User: How does a binder grip a surface crowded with acidic side chains, where hydrophobic residues and exposed loop backbone lie among the charges? The site is on a HicB-like antitoxin domain-containing protein from Hyphomicrobiales, and the binder is an 81-residue helical minibinder.

Target sequence: MSAEQSYTFYTHSSSAESENDRWAYTGIPDIFYGDAESARREVLALRDEVTAEAEEDWSPRRLEKIETLPITKETILALLNDGVGSLVKSYEVIDVIN

Starting binder: SERARIVGDLERIQRLFQEIFEAYRAGKVTPERIDKAIAALKAIVREVRQAGLKDDPEIKQLQDNAAYLNFRAKRILAELQ

The two are predicted to dock like this:
């Protein structure tokens, strides 16, 4: 039996949101990326769009790295029943894009 | 109240964008529907500024969420055209 794998993924969130409830359901699904540069590219594109609008202010956005629990039937069931927060082993803010 | 009305409008625009994303996955969204949602958000953002509420913590969070949904919606709009 091979060892179960943990994976590293990246995402982002507004700094206006609390980190304490990071994975609480908000009605807006998080988008995850396989590498930090893909996530950064999306945040920079979002910033370009928001700052092009005269009436909108940019809120700094956190670039986030997660490591998953080992992927097993049990962790997949937890993901399906309890959401992405149940799959997260570690969480780190690796940059804040001002 | 004006604040309560604005919060309600921001929550409703979030649901409108979510419906657009569901319709897109089903192949049933139109550019006109997306354009209307984008215009509606611009009007709400203007209302927030005119009411002096742009720094209200709840409204700031709701606006940040709406801006992200709007960004995704604009990408769908570009794809359809």
């Amino acid at each position: 039996m091979s060892a179960e794998q943990s994976y590293t993924f990246y995402t982002h969130s507004s700094s206006a949101e609390s980190e304490n409830d990071r994975w609480a359901y908000t009605g807006i699904p998080d988008i995850f990326y396989g590498d930090a540069e893909s996530a950064r590219r999306e945040v920079l594109a979002l910033r370009d769009e928001v700052t092009a609008e005269a009436e909108e202010d940019w809120s700094p956005r956190r670039l986030e790295k997660i490591e998953t629990l080992p992927i097993t039937k049990e962790t997949i069931l937890a993901l399906l029943n309890d959401g992405v927060g149940s799959l997260v082993k570690s969480y780190e803010v690796i940059d804040v894009i001002n | 109240s004006e604040r309560a009305r604005i919060v309600g409008d921001l929550e409703r625009i979030q649901r409108l964008f979510q419906e657009i994303f569901e319709a897109y996955r089903a192949g049933k969204v139109t550019p006109e529907r997306i354009d209307k949602a984008i215009a509606a958000l611009k009007a709400i953002v203007r209302e927030v500024r005119q009411a002096g509420l742009k720094d209200d913590p709840e409204i700031k969070q709701l606006q940040d969420n709406a801006a992200y949904l709007n960004f995704r919606a604009k990408r769908i709009l570009a794809e359809l055209q």

Advisor: Burying nonpolar surface generally helps, but polar groups that lose their water need new partners, so each substitution has to balance shape, charge and hydrogen bonding. Structures and outcomes here are computed rather than measured, with each effect inferred from how a model rates the predicted interface.

User: What happens on changing the binder's tyrosine 68 to tryptophan, in helix 3?

Advisor: Predicted binding is greatly improved, and this variant becomes the running best. Tyr68 rests against the target's His12 and Leu46. Trp68 keeps both and also reaches Ile31 and Glu42, so its larger ring system probably fills this partly hydrophobic patch more completely.

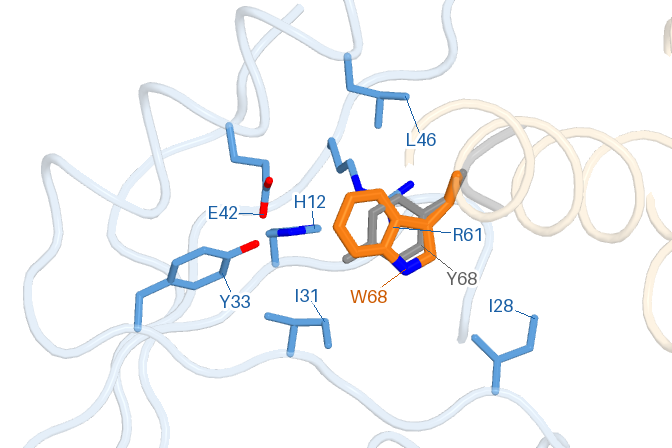
Tyrosine 68 to tryptophan, with the old side chain gray, the new one orange, and target residues including His12, Ile31, Glu42 and Leu46 blue. Only one of the repeated predictions is pictured each time, with dashes for its possible hydrogen bonds; only those that persist from model to model count as bonds in the text.

User: And glutamine 14 to serine, in the binder's first helix?

Advisor: Predicted affinity is essentially unchanged, and Gln14 stays. Glutamine hydrogen-bonds to the backbone of target Thr26 and lies against Ile28, while the shorter serine finds no lasting partner. Those contacts apparently contribute little.

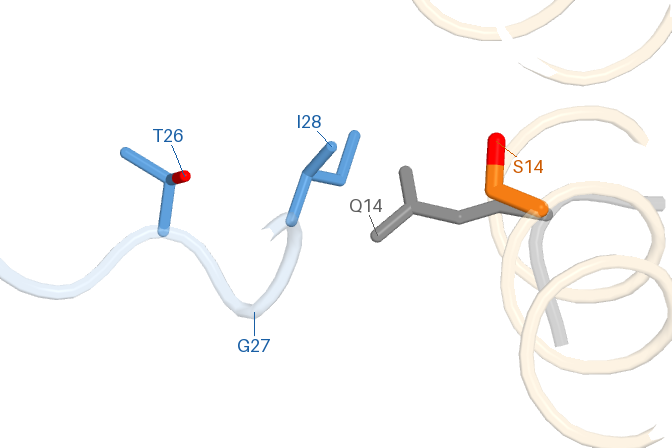
Glutamine 14 to serine, beside target Thr26, Gly27 and Ile28.

User: What about aspartate 64 to isoleucine, in helix 3?

Advisor: It scores far below the running best. Asp64 hydrogen-bonds to the target's Ser14 and Ser59, whereas isoleucine only leans on Ser59, with nothing to offer a hydroxyl. Binder Val45 also loses its contact with target Glu55, and binder Arg49 its polar links to target Glu55 and Asp57.

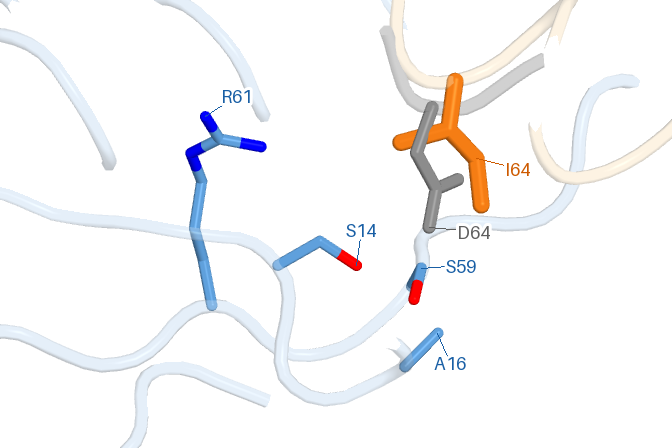
Aspartate 64 to isoleucine, near target Ser14 and Ser59.

User: How does tryptophan 68 to glutamate fare?

Advisor: Predicted binding is sharply reduced. The model cannot place this variant reliably, so there are no new contacts to interpret. A likely cause is that a negative charge replaces the ring covering target Ile31 and Leu46, close to the acidic Glu42.

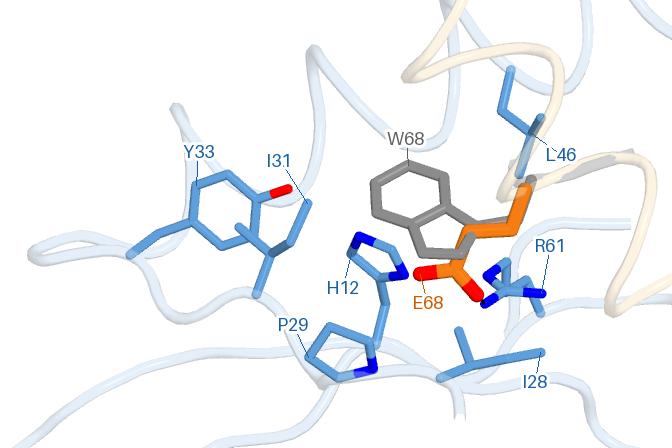
Tryptophan 68 to glutamate, with target His12, Ile31 and Leu46.

User: What does arginine 72 to lysine do, one turn along helix 3?

Advisor: Predicted affinity is lower, so Arg72 is kept. Arginine only grazes the target's Pro29 and Ile31, and lysine grazes Ile31 alone. The charge is the same, and such faint contacts do not explain the loss.

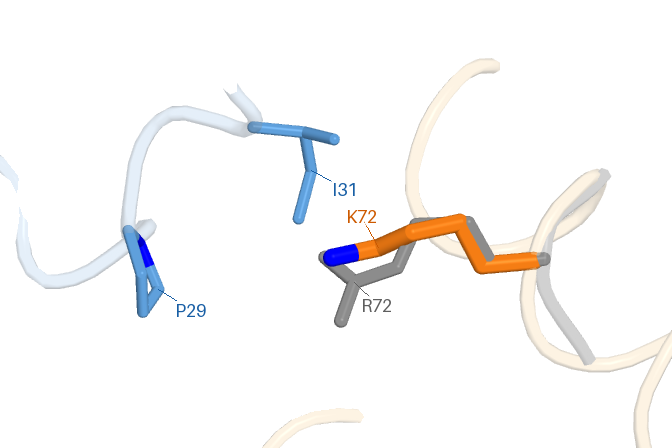
Arginine 72 to lysine, beside target Pro29 and Ile31.

User: And aspartate 64 to threonine?

Advisor: This is expected to reduce affinity substantially. Threonine keeps a hydrogen bond to target Ser59 but not to Ser14, and the salt bridge from binder Arg49 to target Asp57 disappears. A single hydroxyl seems a poor replacement for a carboxylate that engages both serines.

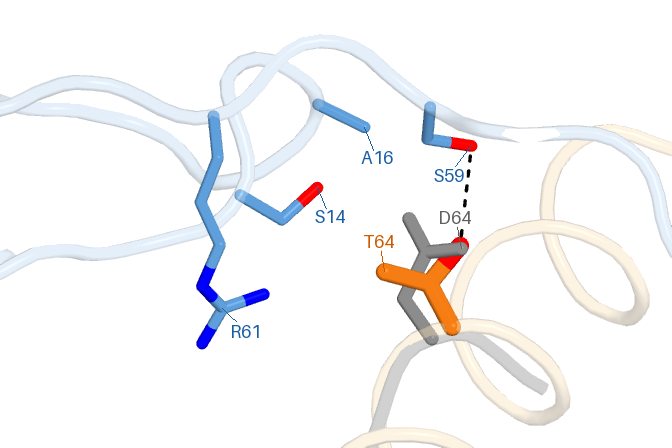
Aspartate 64 to threonine, with target Ser14 and Ser59.

User: What comes of phenylalanine 71 to asparagine, also in helix 3?

Advisor: The variant scores far below the running best. Phe71 lies across Glu42, Ala45, Leu46 and Glu49 on a target helix, and with asparagine the binder's placement becomes uncertain. The small amide presumably cannot cover that surface as the ring does.

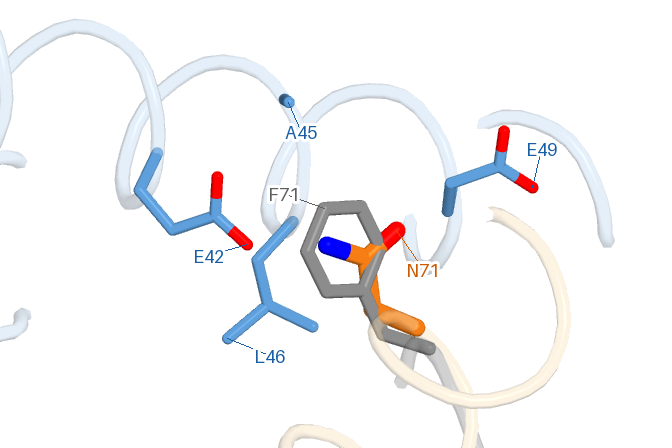
Phenylalanine 71 to asparagine, facing target Glu42, Ala45, Leu46 and Glu49.

User: How about tryptophan 68 to lysine?

Advisor: Predicted affinity is much lower, and no dependable bound arrangement emerges. With either charge faring badly here, the common problem is probably the loss of aromatic bulk against target His12, Ile31 and Leu46.

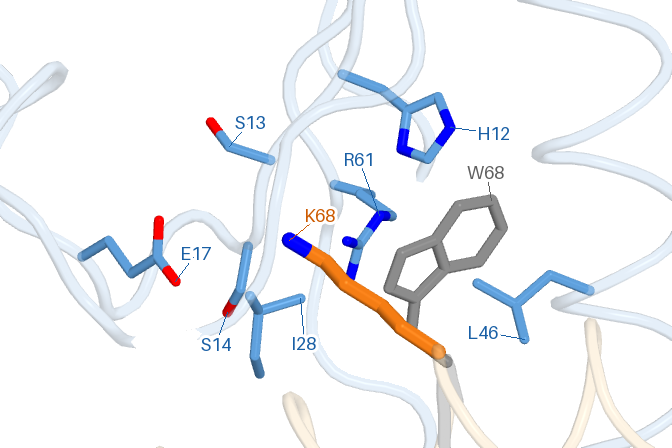
Tryptophan 68 to lysine, overlaid on the earlier design's pose near target His12, Ile28 and Leu46.

User: In the binder's second helix, what is the effect of lysine 42 to arginine?

Advisor: It scores about level with the running best and is not carried forward. Lysine brushes target Glu53, and arginine brushes both Glu53 and Glu55. Neither forms a salt bridge, which suggests a peripheral position.

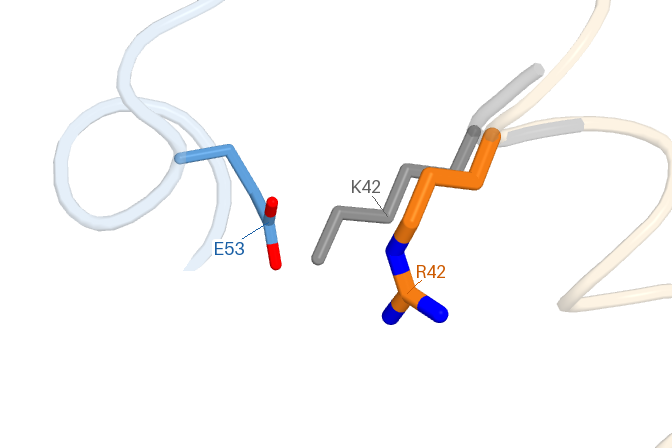
Lysine 42 to arginine, near target Glu53.

User: And arginine 72 to glutamate?

Advisor: Predicted binding is greatly reduced. In place of arginine's light contact with target Pro29 and Ile31, glutamate puts a negative charge near target Glu42. The binder's Trp68 and Phe71 both lose contact with that residue, so repulsion may be disturbing the neighboring aromatic packing.

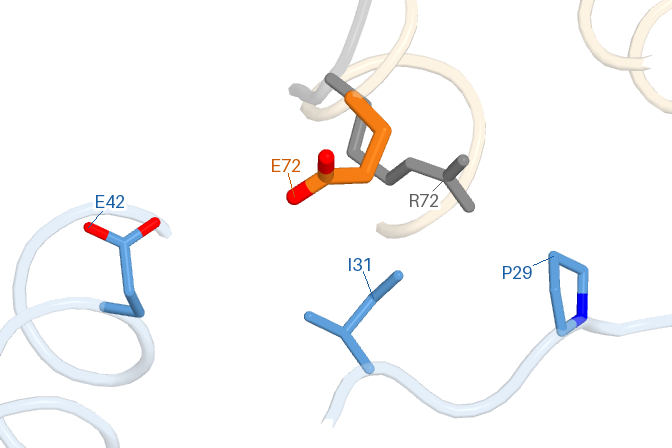
Arginine 72 to glutamate, with target Pro29, Ile31 and Glu42.

User: What about asparagine 70 to arginine, in helix 3?

Advisor: Predicted affinity is much higher, and Arg70 joins Trp68 in the running best. Asparagine has no consistent partner, but the long, positive arginine forms salt bridges with target Glu49 and Glu56. Binder Val45 also gains contact with Glu56. The benefit plausibly comes from tying together acidic groups on the target's helix and the following loop.

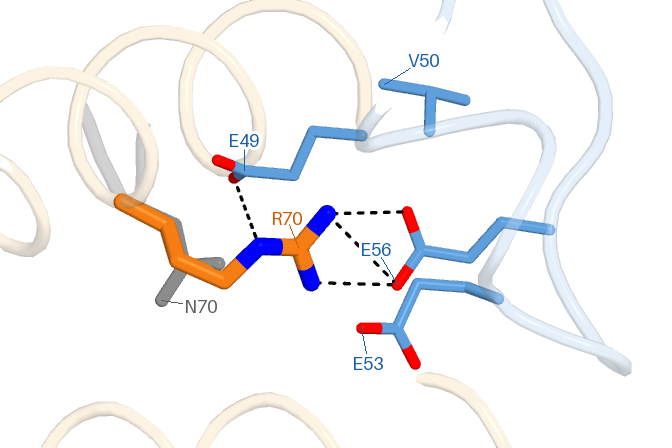
Asparagine 70 to arginine, among target Glu49, Val50, Glu53 and Glu56.

User: How does lysine 74 to glutamate compare, a turn further on?

Advisor: It scores far below the new running best. Lys74 lies against target Glu49 and pairs with Glu53, while glutamate scarcely reaches Glu49. Binder Arg70 trades target Glu49 for Glu53, and binder Arg46 loses its salt bridge to target Glu55. Reversing one charge appears to unsettle the wider network.

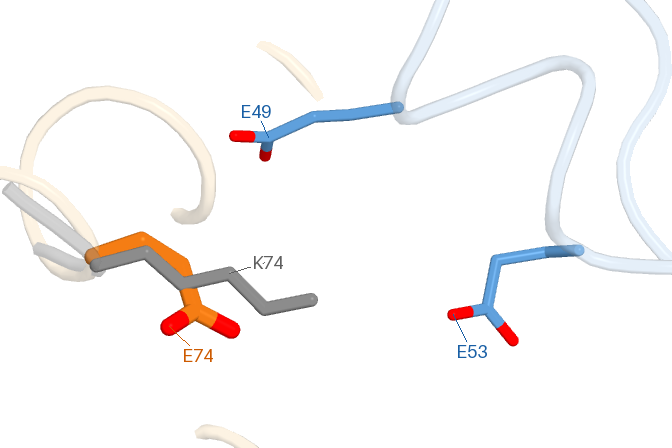
Lysine 74 to glutamate, beside target Glu49 and Glu53.

User: And valine 45 to asparagine, in helix 2?

Advisor: Predicted binding is about the same, so Val45 remains. Valine touches target Glu55 and Glu56. Asparagine gives up the first but adds a hydrogen bond to the second, perhaps an even exchange.

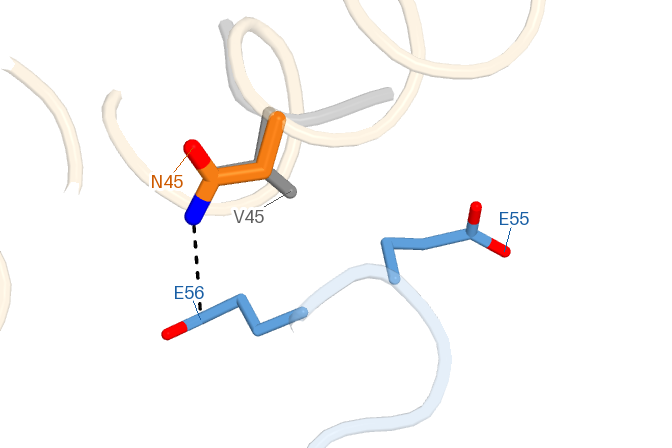
Valine 45 to asparagine, next to target Glu55 and Glu56.

User: With Arg70 now in the binder, what does phenylalanine 71 to asparagine do?

Advisor: Predicted binding is again reduced, though less severely. Asparagine touches target Leu46 and hydrogen-bonds to Glu49, but lacks the ring's contacts with Glu42 and Ala45. Binder Lys74 gains a salt bridge to Glu49. Arg70 may help hold the complex in place, yet the new polar contacts apparently do not make up for the ring.

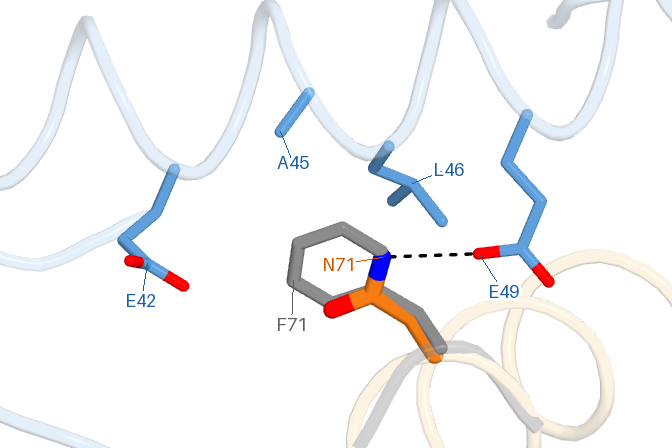
Phenylalanine 71 to asparagine, alongside target Glu42, Ala45, Leu46 and Glu49.

User: What happens with leucine 69 to glycine, in helix 3?

Advisor: This is expected to enhance affinity, and Gly69 enters the running best. Leucine sits against target Ile28, which glycine hardly touches. However, binder Phe21 now meets target Ile28 and Pro29, and binder Gln14 meets target Gly27. Glycine usually destabilizes a helix, but removing the side chain may let helix 1 settle closer to this target loop.

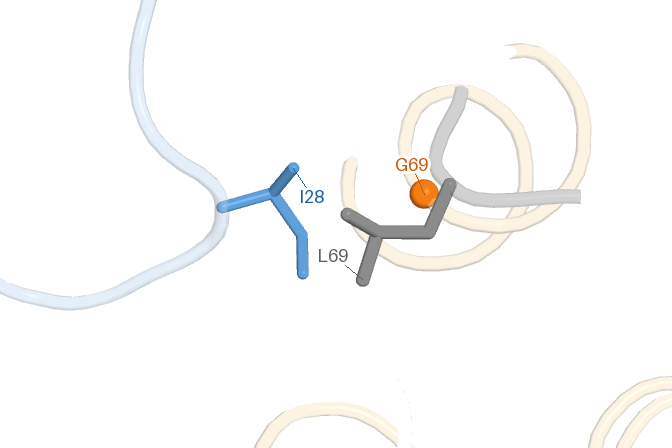
Leucine 69 to glycine, beside target Ile28.

User: And arginine 49 to asparagine, in helix 2?

Advisor: Predicted affinity hardly moves, and Arg49 is retained. Asparagine preserves the hydrogen bond to the backbone of target Glu55, but loses the packing there and the salt bridge to Asp57. That bridge seems dispensable in this design.

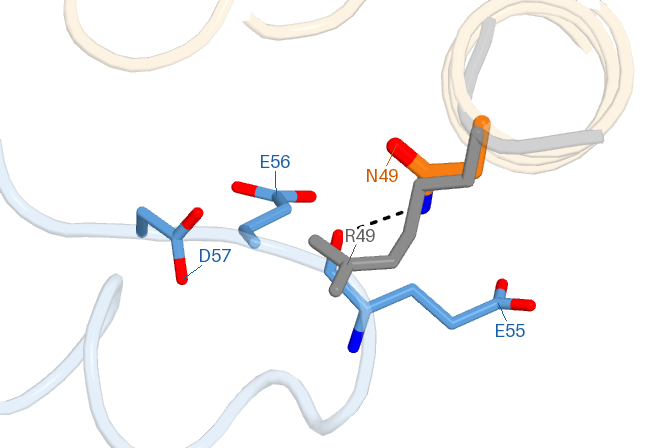
Arginine 49 to asparagine, near target Glu55, Glu56 and Asp57.

User: What about aspartate 64 to tyrosine?

Advisor: The variant scores far below the running best. Tyrosine lies against target Ser14, Ala16 and Ser59 but hydrogen-bonds to neither serine. Binder Asn65 also loses its hydrogen bond to the backbone of target Ile28, although binder Lys74 gains a salt bridge to target Glu49. Added bulk does not seem to replace the paired hydrogen bonds.

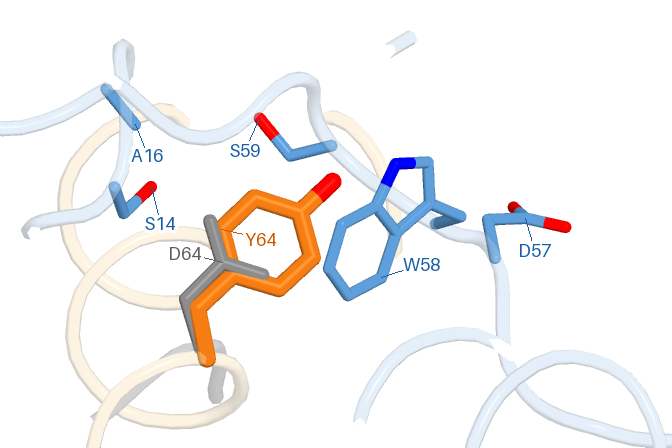
Aspartate 64 to tyrosine, with target Ser14, Ala16 and Ser59.

User: Which design is best overall?

Advisor: It combines tyrosine 68 to tryptophan, asparagine 70 to arginine and leucine 69 to glycine. Its predicted binding is far better than that of the starting binder, and its interface is modelled with confidence.

Final binder: SERARIVGDLERIQRLFQEIFEAYRAGKVTPERIDKAIAALKAIVREVRQAGLKDDPEIKQLQDNAAWGRFRAKRILAELQ

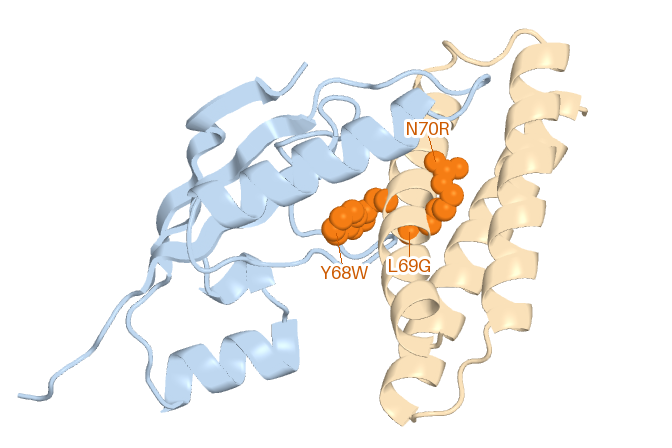
The final complex, with the target pale blue, the binder pale orange, and side chains that differ from the start as orange spheres.

User: So what does this target want from a binder?

Advisor: The predictions favor an interface carried by the binder's third helix. They prefer tryptophan at 68, against target His12, Ile28 and Ile31 in the final model, and phenylalanine at 71, across target Ala45 and Leu46. At 64 they favor aspartate, the only residue tried that hydrogen-bonds to both target Ser14 and Ser59. Glycine is preferred to leucine at 69, possibly because it lets binder Phe21 reach the target.

Around that core, they favor positive side chains: Arg70 pairing with target Glu49 and Glu56, Lys74 beside target Glu49, and Arg72, which in the final model hydrogen-bonds to the backbone of target Pro29. Binder positions 14, 42, 45 and 49 look more tolerant, though each has only one substitution as evidence.

The predictions argue against a charge at 68, a small polar residue at 71, glutamate at 72 or 74, lysine at 72, and isoleucine, threonine or tyrosine at 64.